# Editing a minibinder against a bacterial DUF1398 domain-containing protein

The target is a bacterial DUF1398 domain-containing protein: MISKNIQRAMLKANHVGAESKGFPYLAECLRQEGIVKNIWHLPSGDSFYFSETGSLVNPGNPLIGRVGPCPDFDQIALVQNIRANQAGKISFSEFLASLWKAGIIRYEVDFTTRQMSYFGAFDQVYQESYPSVAIDVSSTESF

The starting minibinder: MYYEIYVLHKKDKKLALAVITFEDDDIAYIKLFDFNTGKLKKKKLDIDADEIDDKIAIKKAREFVEEYLEEYSDYDVDDFKVKLVHEVN

Predicted starting complex, target first:
Amino acid sequence: MISKNIQRAMLKANHVGAESKGFPYLAECLRQEGIVKNIWHLPSGDSFYFSETGSLVNPGNPLIGRVGPCPDFDQIALVQNIRANQAGKISFSEFLASLWKAGIIRYEVDFTTRQMSYFGAFDQVYQESYPSVAIDVSSTESF
Amino acid sequence: MYYEIYVLHKKDKKLALAVITFEDDDIAYIKLFDFNTGKLKKKKLDIDADEIDDKIAIKKAREFVEEYLEEYSDYDVDDFKVKLVHEVN
């Protein structure tokens, strides 16, 4: 379920073309609307958004194809899949499936530090940053 | 508010992920995902958001895990521990 802050962020992202410009633009839209962190739990499909004043849980859909033991952590495959997603070669849904196959149980984005963290089941962690971007949202220009 | 808790077997092998969240009107839930079977179980917790702390979260998670393992136990209940890993208020 998306709160009003998330709804405003998604509208802003659509207005500035964030889908084609890439994740850093979506992330900055979320940050500007007060979202400080997003977490995904791959087993359940749940996602969590956090602000300074509260949190929102988006309950996940069934994790079809995620029944069974957690795969081994595979950092090489993880990085390859991250780059494929960044290049637009796979969808977000395909990206999430690829994370599970690489042994990722959770990932998070910290919008204040611009850091992405991917966690395996046995204390494995892979982290990378995304660049800052400038978004001109002088309110009235083109809804 | 959110607590992330791992269910560990001997030698810190992770068996499951348990998460405590406070949803609509501060209603608390615990979800457990068993890494070996892929089962997901959810239970409402009778606890207020202003009463919970790390010790209570660990206690509730342990209780839920014991309940789960008794129902699905090829596991020895004495062979696991519960570790709080992450919390967000």

However plausible they look, the structures and binding effects described here are all computed, not measured.

## Step 1: F33W/F35Y

The binder's F33 rests against target P43 and W100, while its F35 meets target I105 and forms a backbone hydrogen bond with C70. Is F33W/F35Y worth making?

Not for binding: no change is expected, so the running best stays. Y35 keeps the old contacts and W33 loses target W100. The bigger rings seem to add nothing useful.

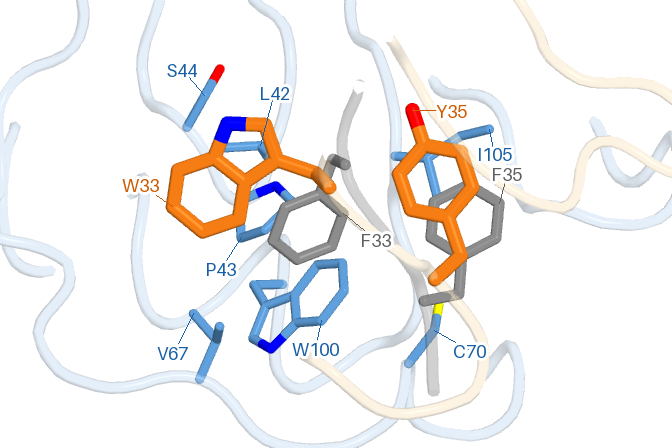
F33W/F35Y near target P43, C70, W100 and I105, with old side chains gray, new ones orange and target residues blue. In every panel, a dashed line is a polar contact in that particular model; the text counts only contacts that most of the models share.

## Step 2: T21S

On the binder's second strand, T21 lies against target F48 and V57. Would T21S give a firmer hold?

Yes, the predicted hold is firmer, and the edit is kept. S21 retains F48 but leaves V57. Shedding a methyl group may let the strand settle more comfortably.

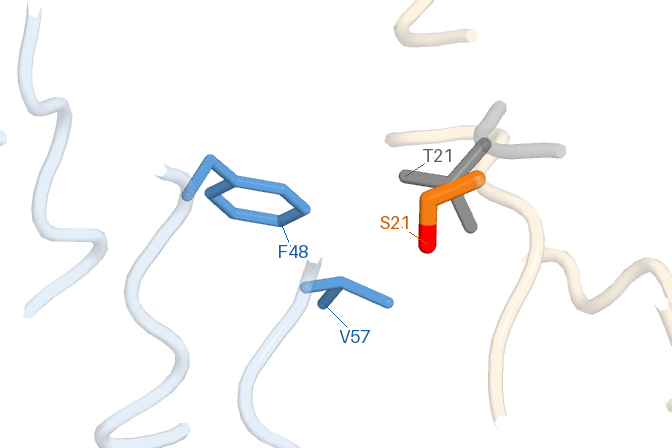
T21S beside target F48 and V57.

## Step 3: L8A/L17V

Binder L8 has no lasting target contact, and L17 leans on target H41. True or false: L8A/L17V would outperform the running best?

True, it is predicted to bind better, and both edits carry forward. V17 only grazes target H41 and I105. Binder H86 gains contact with target R106, while binder Y2 loses target H41. The smaller side chains may reseat the sheet, though neither can be credited alone.

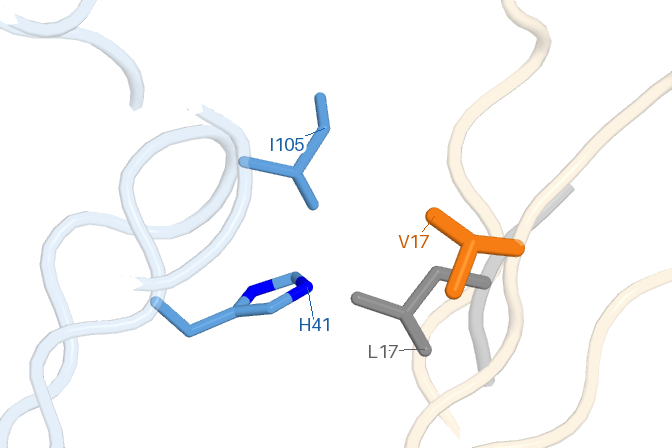
L17V beside target H41 and I105.

## Step 4: H86K

Binder H86 sits against target R106 and hydrogen-bonds to E108. Would H86K pay off?

Probably not: predicted binding is about the same, and the edit is set aside. K86 forms a salt bridge with target E108, but the target's positive K37 and R106 are close enough that repulsion may cancel the benefit.

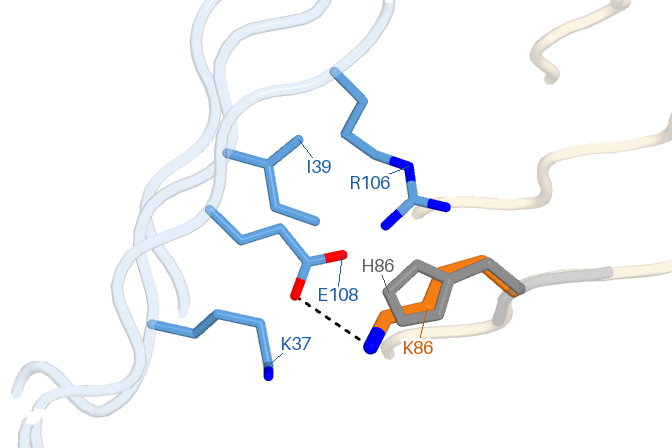
H86K among target K37, R106 and E108.

## Step 5: N36W/L40S/H86E

Binder N36 brushes target P69, L40 meets target S44, and H86 touches target R106 and E108. Would the binder grip more firmly with N36W/L40S/H86E?

No, far less firmly by prediction, and the edits are dropped. No reliable bound arrangement emerges, so contacts cannot explain the loss.

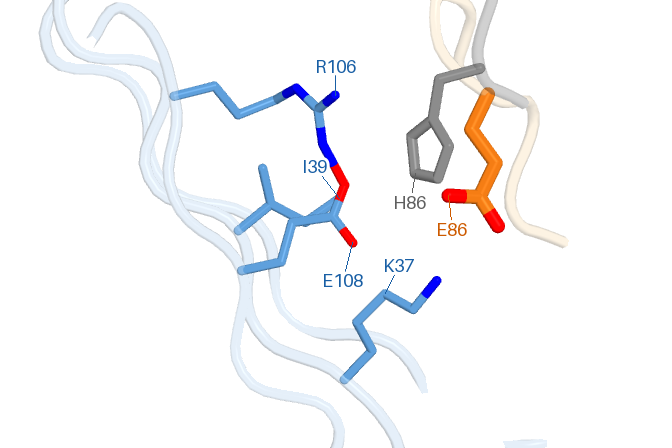
H86E with target K37, R106 and E108.

## Step 6: Y6H/K14L/H86K

Binder Y6 lies against target A121 and F122. Binder K14 touches F122 and pairs with target D123, while H86 still meets target R106 and E108. True or false: Y6H/K14L/H86K would beat the running best?

True, predicted binding improves, and all three edits are kept. The binder shifts: H6 adds target I105 and a hydrogen bond to the F122 backbone, L14 meets target C70, A121 and F122, and K86 pairs with target E108. Binder F35 loses its backbone bond to C70. Since H86K alone tied, the gain probably needs at least one of the other edits.

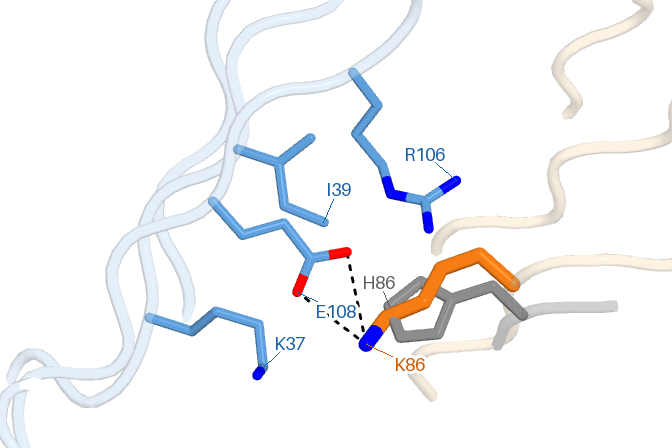
H86K near target K37, I39, R106 and E108.

## Step 7: H6I/V85M/V88M

Binder H6 touches target I105, A121 and F122, V85 also meets F122, and V88 rests on target F50. Is H6I/V85M/V88M worthwhile?

Probably not; a large fall in binding is predicted, and the running best stands. The methionines find contacts, but I6 only skims target A121 and F122, and its side chain cannot hydrogen-bond. That may contribute, although the edits are not separated here.

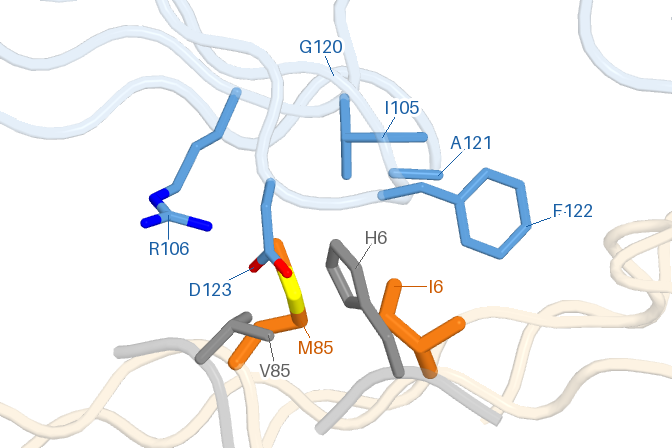
H6I/V85M near target I105, A121 and F122.

## Step 8: K31R

Binder K31 forms a salt bridge with target D46. Would K31R tighten the hold?

No, the modelled hold is weaker, so lysine stays. R31 makes the same salt bridge, leaving the decline unexplained by contacts.

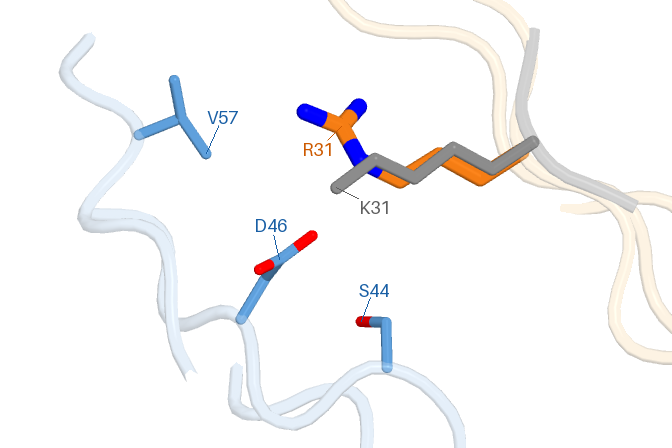
K31R beside target D46.

## Step 9: Y2H/N36Q

Binder Y2 nestles among target I39, F48, F50 and R106, while N36 grazes target V67. True or false: Y2H/N36Q would bind better than the running best?

False, it is predicted to do far worse and is discarded. H2 makes only faint contact with target F48 and F50, and Q36 remains peripheral. Losing the larger ring from this mostly hydrophobic patch is the likelier cause.

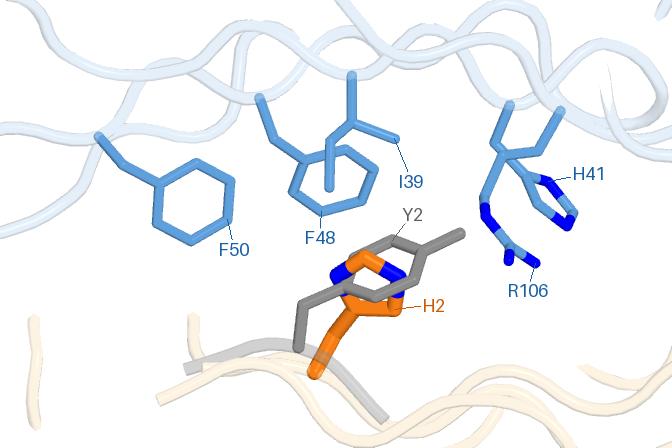
Y2H among target I39, F48, F50 and R106.

## Step 10: H6N

Binder H6 contacts target I105, A121 and F122, and hydrogen-bonds to the F122 backbone. Is H6N a good trade?

Probably not; binding is predicted to fall, and histidine stays. N6 scarcely reaches F122, and binder K83 and V85 lose it too. Tyrosine and histidine both sit against this loop, whereas isoleucine and asparagine hardly do, suggesting that a ring fits best.

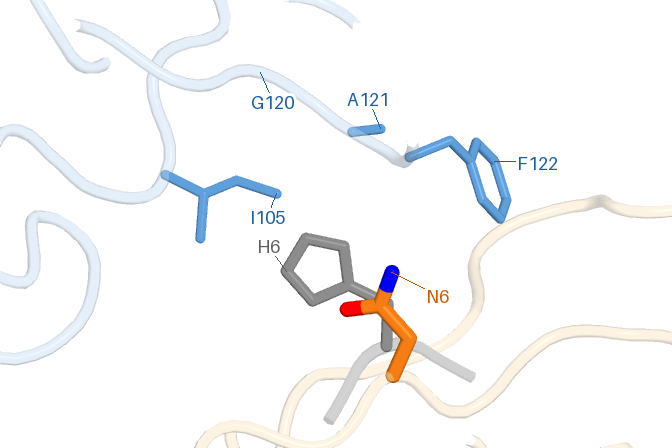
H6N near target I105, A121 and F122.

## Step 11: M1L/A8L/F33M

The backbone of binder M1 hydrogen-bonds to target S55, A8 touches target F122, and F33 meets target P43 and I64. Would M1L/A8L/F33M hold on more firmly?

No, about as firmly by prediction, so the running best is unchanged. L1 and L8 preserve the old contacts, and M33 adds target H41 and S44. Binder H6, however, loses target A121 and F122, so gains and losses may balance.

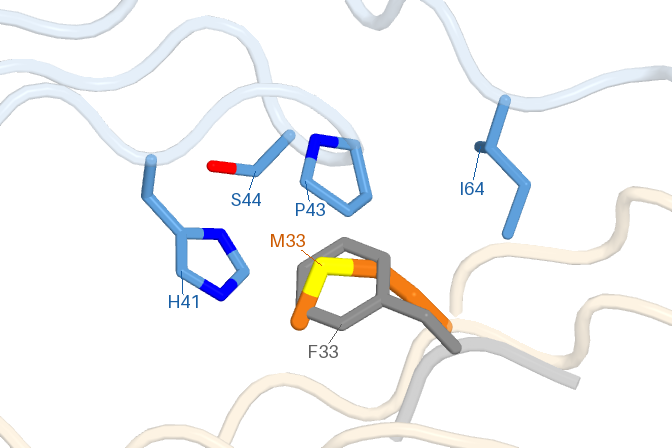
F33M among target H41, P43, S44 and I64.

## Step 12: E4T/E23Y/F35L

Binder E4 forms a salt bridge with target R106, E23 touches target V57, and F35 lies against target I64, P69, C70 and W100. True or false: E4T/E23Y/F35L would come out ahead?

False, predicted binding is far worse, and the edits are dropped. The binder cannot be placed with confidence, so blaming the missing charge or ring is only a guess.

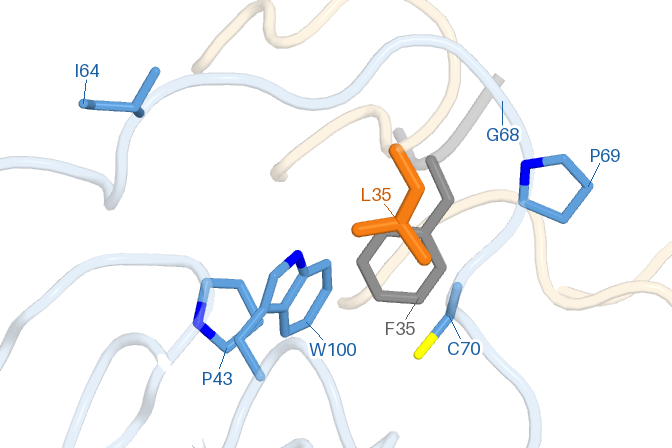
F35L with target I64, P69, C70 and W100.

## Step 13: F22K/D24N

Binder F22 brushes target V57, and D24, in a loop, has no stable partner on the target. Is F22K/D24N worth it?

Probably, yes. A gain in binding is predicted, and both edits carry forward. K22 remains marginal, but N24 hydrogen-bonds to the V57 backbone, while binder M1 loses its bond to target S55. Unlike aspartate, asparagine has a side-chain hydrogen-bond donor, which may help, though this pair does not isolate it.

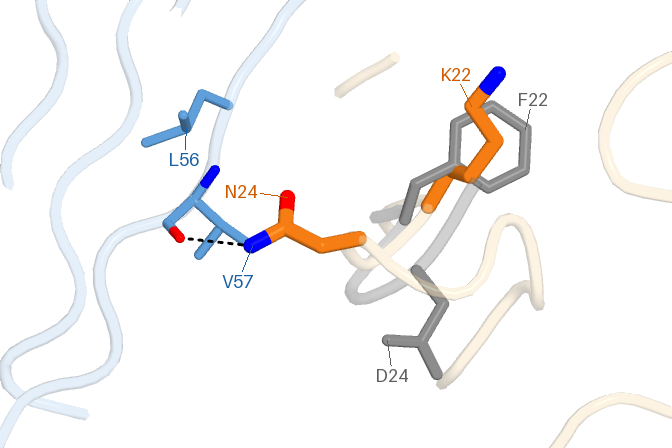
F22K/D24N beside target L56 and V57.

## Step 14: E4M/L14W/G38Q

Binder E4 pairs with target R106, L14 meets target C70, I105, A121 and F122, and G38 skims the target's I64 to V67 stretch. Would E4M/L14W/G38Q strengthen the grip?

No, the computed grip is much weaker, and nothing is kept. Q38 bonds to the backbone of target G65, but the binder shifts, the R106 salt bridge disappears and W14 only grazes F122. Binder Y2 also leaves target I39, F50 and R106. These losses plausibly outweigh the new bond.

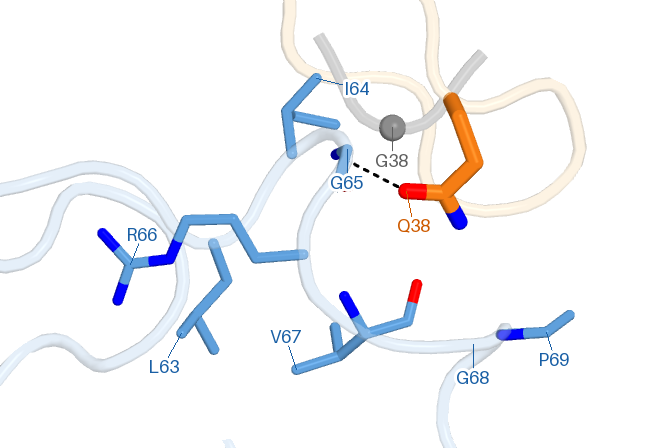
G38Q beside target I64, G65, R66 and V67.

## Step 15: E4T/N24Q/F35L

Binder E4 pairs with target R106, and N24 bonds to target V57. Binder F35 touches target C70 and W100 and shares a backbone bond with G68. True or false: E4T/N24Q/F35L would outperform the running best?

False, it is expected to bind far worse and is dropped. T4 hardly reaches R106, Q24 loses V57, and L35 meets target P43 and W100 without the backbone bond. Any of these losses could matter.

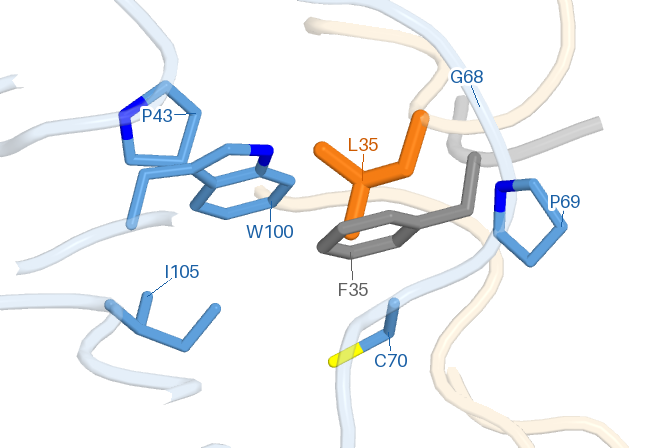
F35L near target P43, G68, C70 and W100.

## Step 16: A16F/I47L/V88I

Binder A16 and I47 make no consistent target contact, while V88 rests against target K37 and F50. Would A16F/I47L/V88I be worthwhile?

Probably, yes: stronger binding is predicted, and the edits are kept. I88 has the same partners, and F16 and L47 stay off the interface. The contacts do not explain the gain, though a snugger fit at position 88 or within the binder is possible.

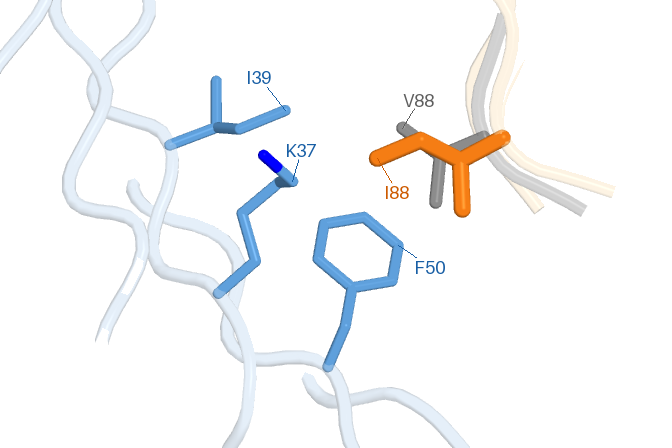
V88I near target K37, I39 and F50.

## Step 17: E4D/V7A/N24H

Binder E4 lies along target R106 in a salt bridge, V7 brushes target F122, and N24 bonds to target V57. With E4D/V7A/N24H, would the hold be firmer?

No, it is predicted to be far weaker, and the running best stands. The binder shifts, and D4 keeps the salt bridge without lying along R106. H24 loses V57, and binder H6 loses its bond to F122. Glutamate's extra reach may matter, but so may the other edits.

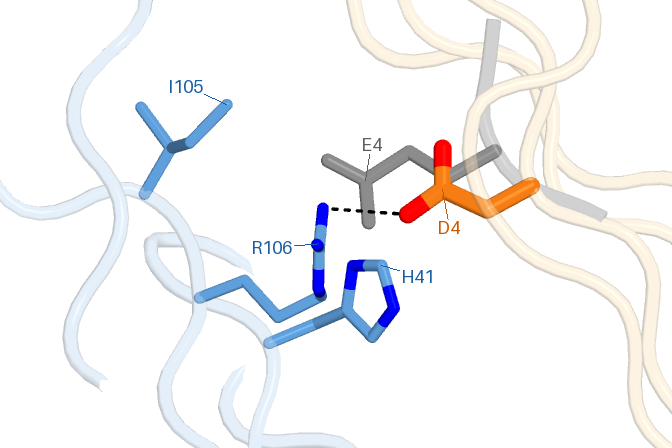
E4D near target H41, I105 and R106.

## The overall best design

The best design carries Y6H/L8A/K14L/A16F/L17V/T21S/F22K/D24N/I47L/H86K/V88I. It is predicted to bind far better than the start, with a confidently modelled interface.

Its sequence: MYYEIHVAHKKDKLLFVAVISKENDDIAYIKLFDFNTGKLKKKKLDLDADEIDDKIAIKKAREFVEEYLEEYSDYDVDDFKVKLVKEIN

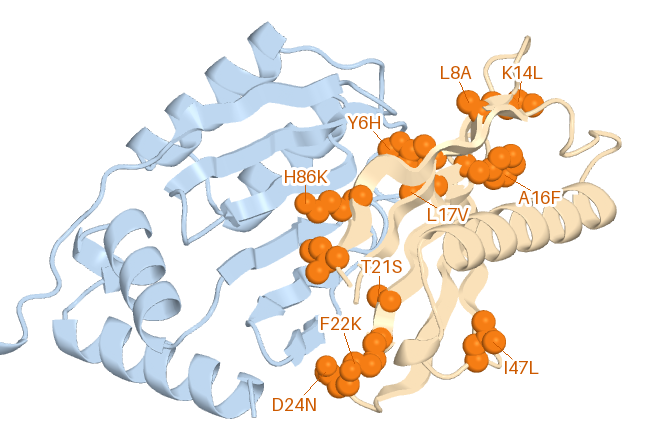
The final complex, with the target pale blue, the binder pale orange and side chains that differ from the start as orange spheres.

## What this target wants

The predictions favor rings on the target's hydrophobic patches: binder Y2 against target I39, F48 and F50, binder H6 against target A121 and F122, and binder F33 and F35 around target P43, I64 and W100. Position 33 appears tolerant, since variants carrying tryptophan or methionine tie.

Around these, the favored design pairs binder E4 with target R106, K31 with target D46, and K86 with target E108, although that last pairing brings no gain alone. It also places a small serine at binder position 21, a hydrogen-bonding asparagine at 24 and a branched hydrophobic side chain at 88.

The clearest edits to avoid are H6N and K31R, each of which lowers predicted binding by itself. Every variant that replaces binder Y2, E4 or N24, or puts leucine at 35, fares far worse, though always alongside other edits, so the predictions favor leaving those residues in place.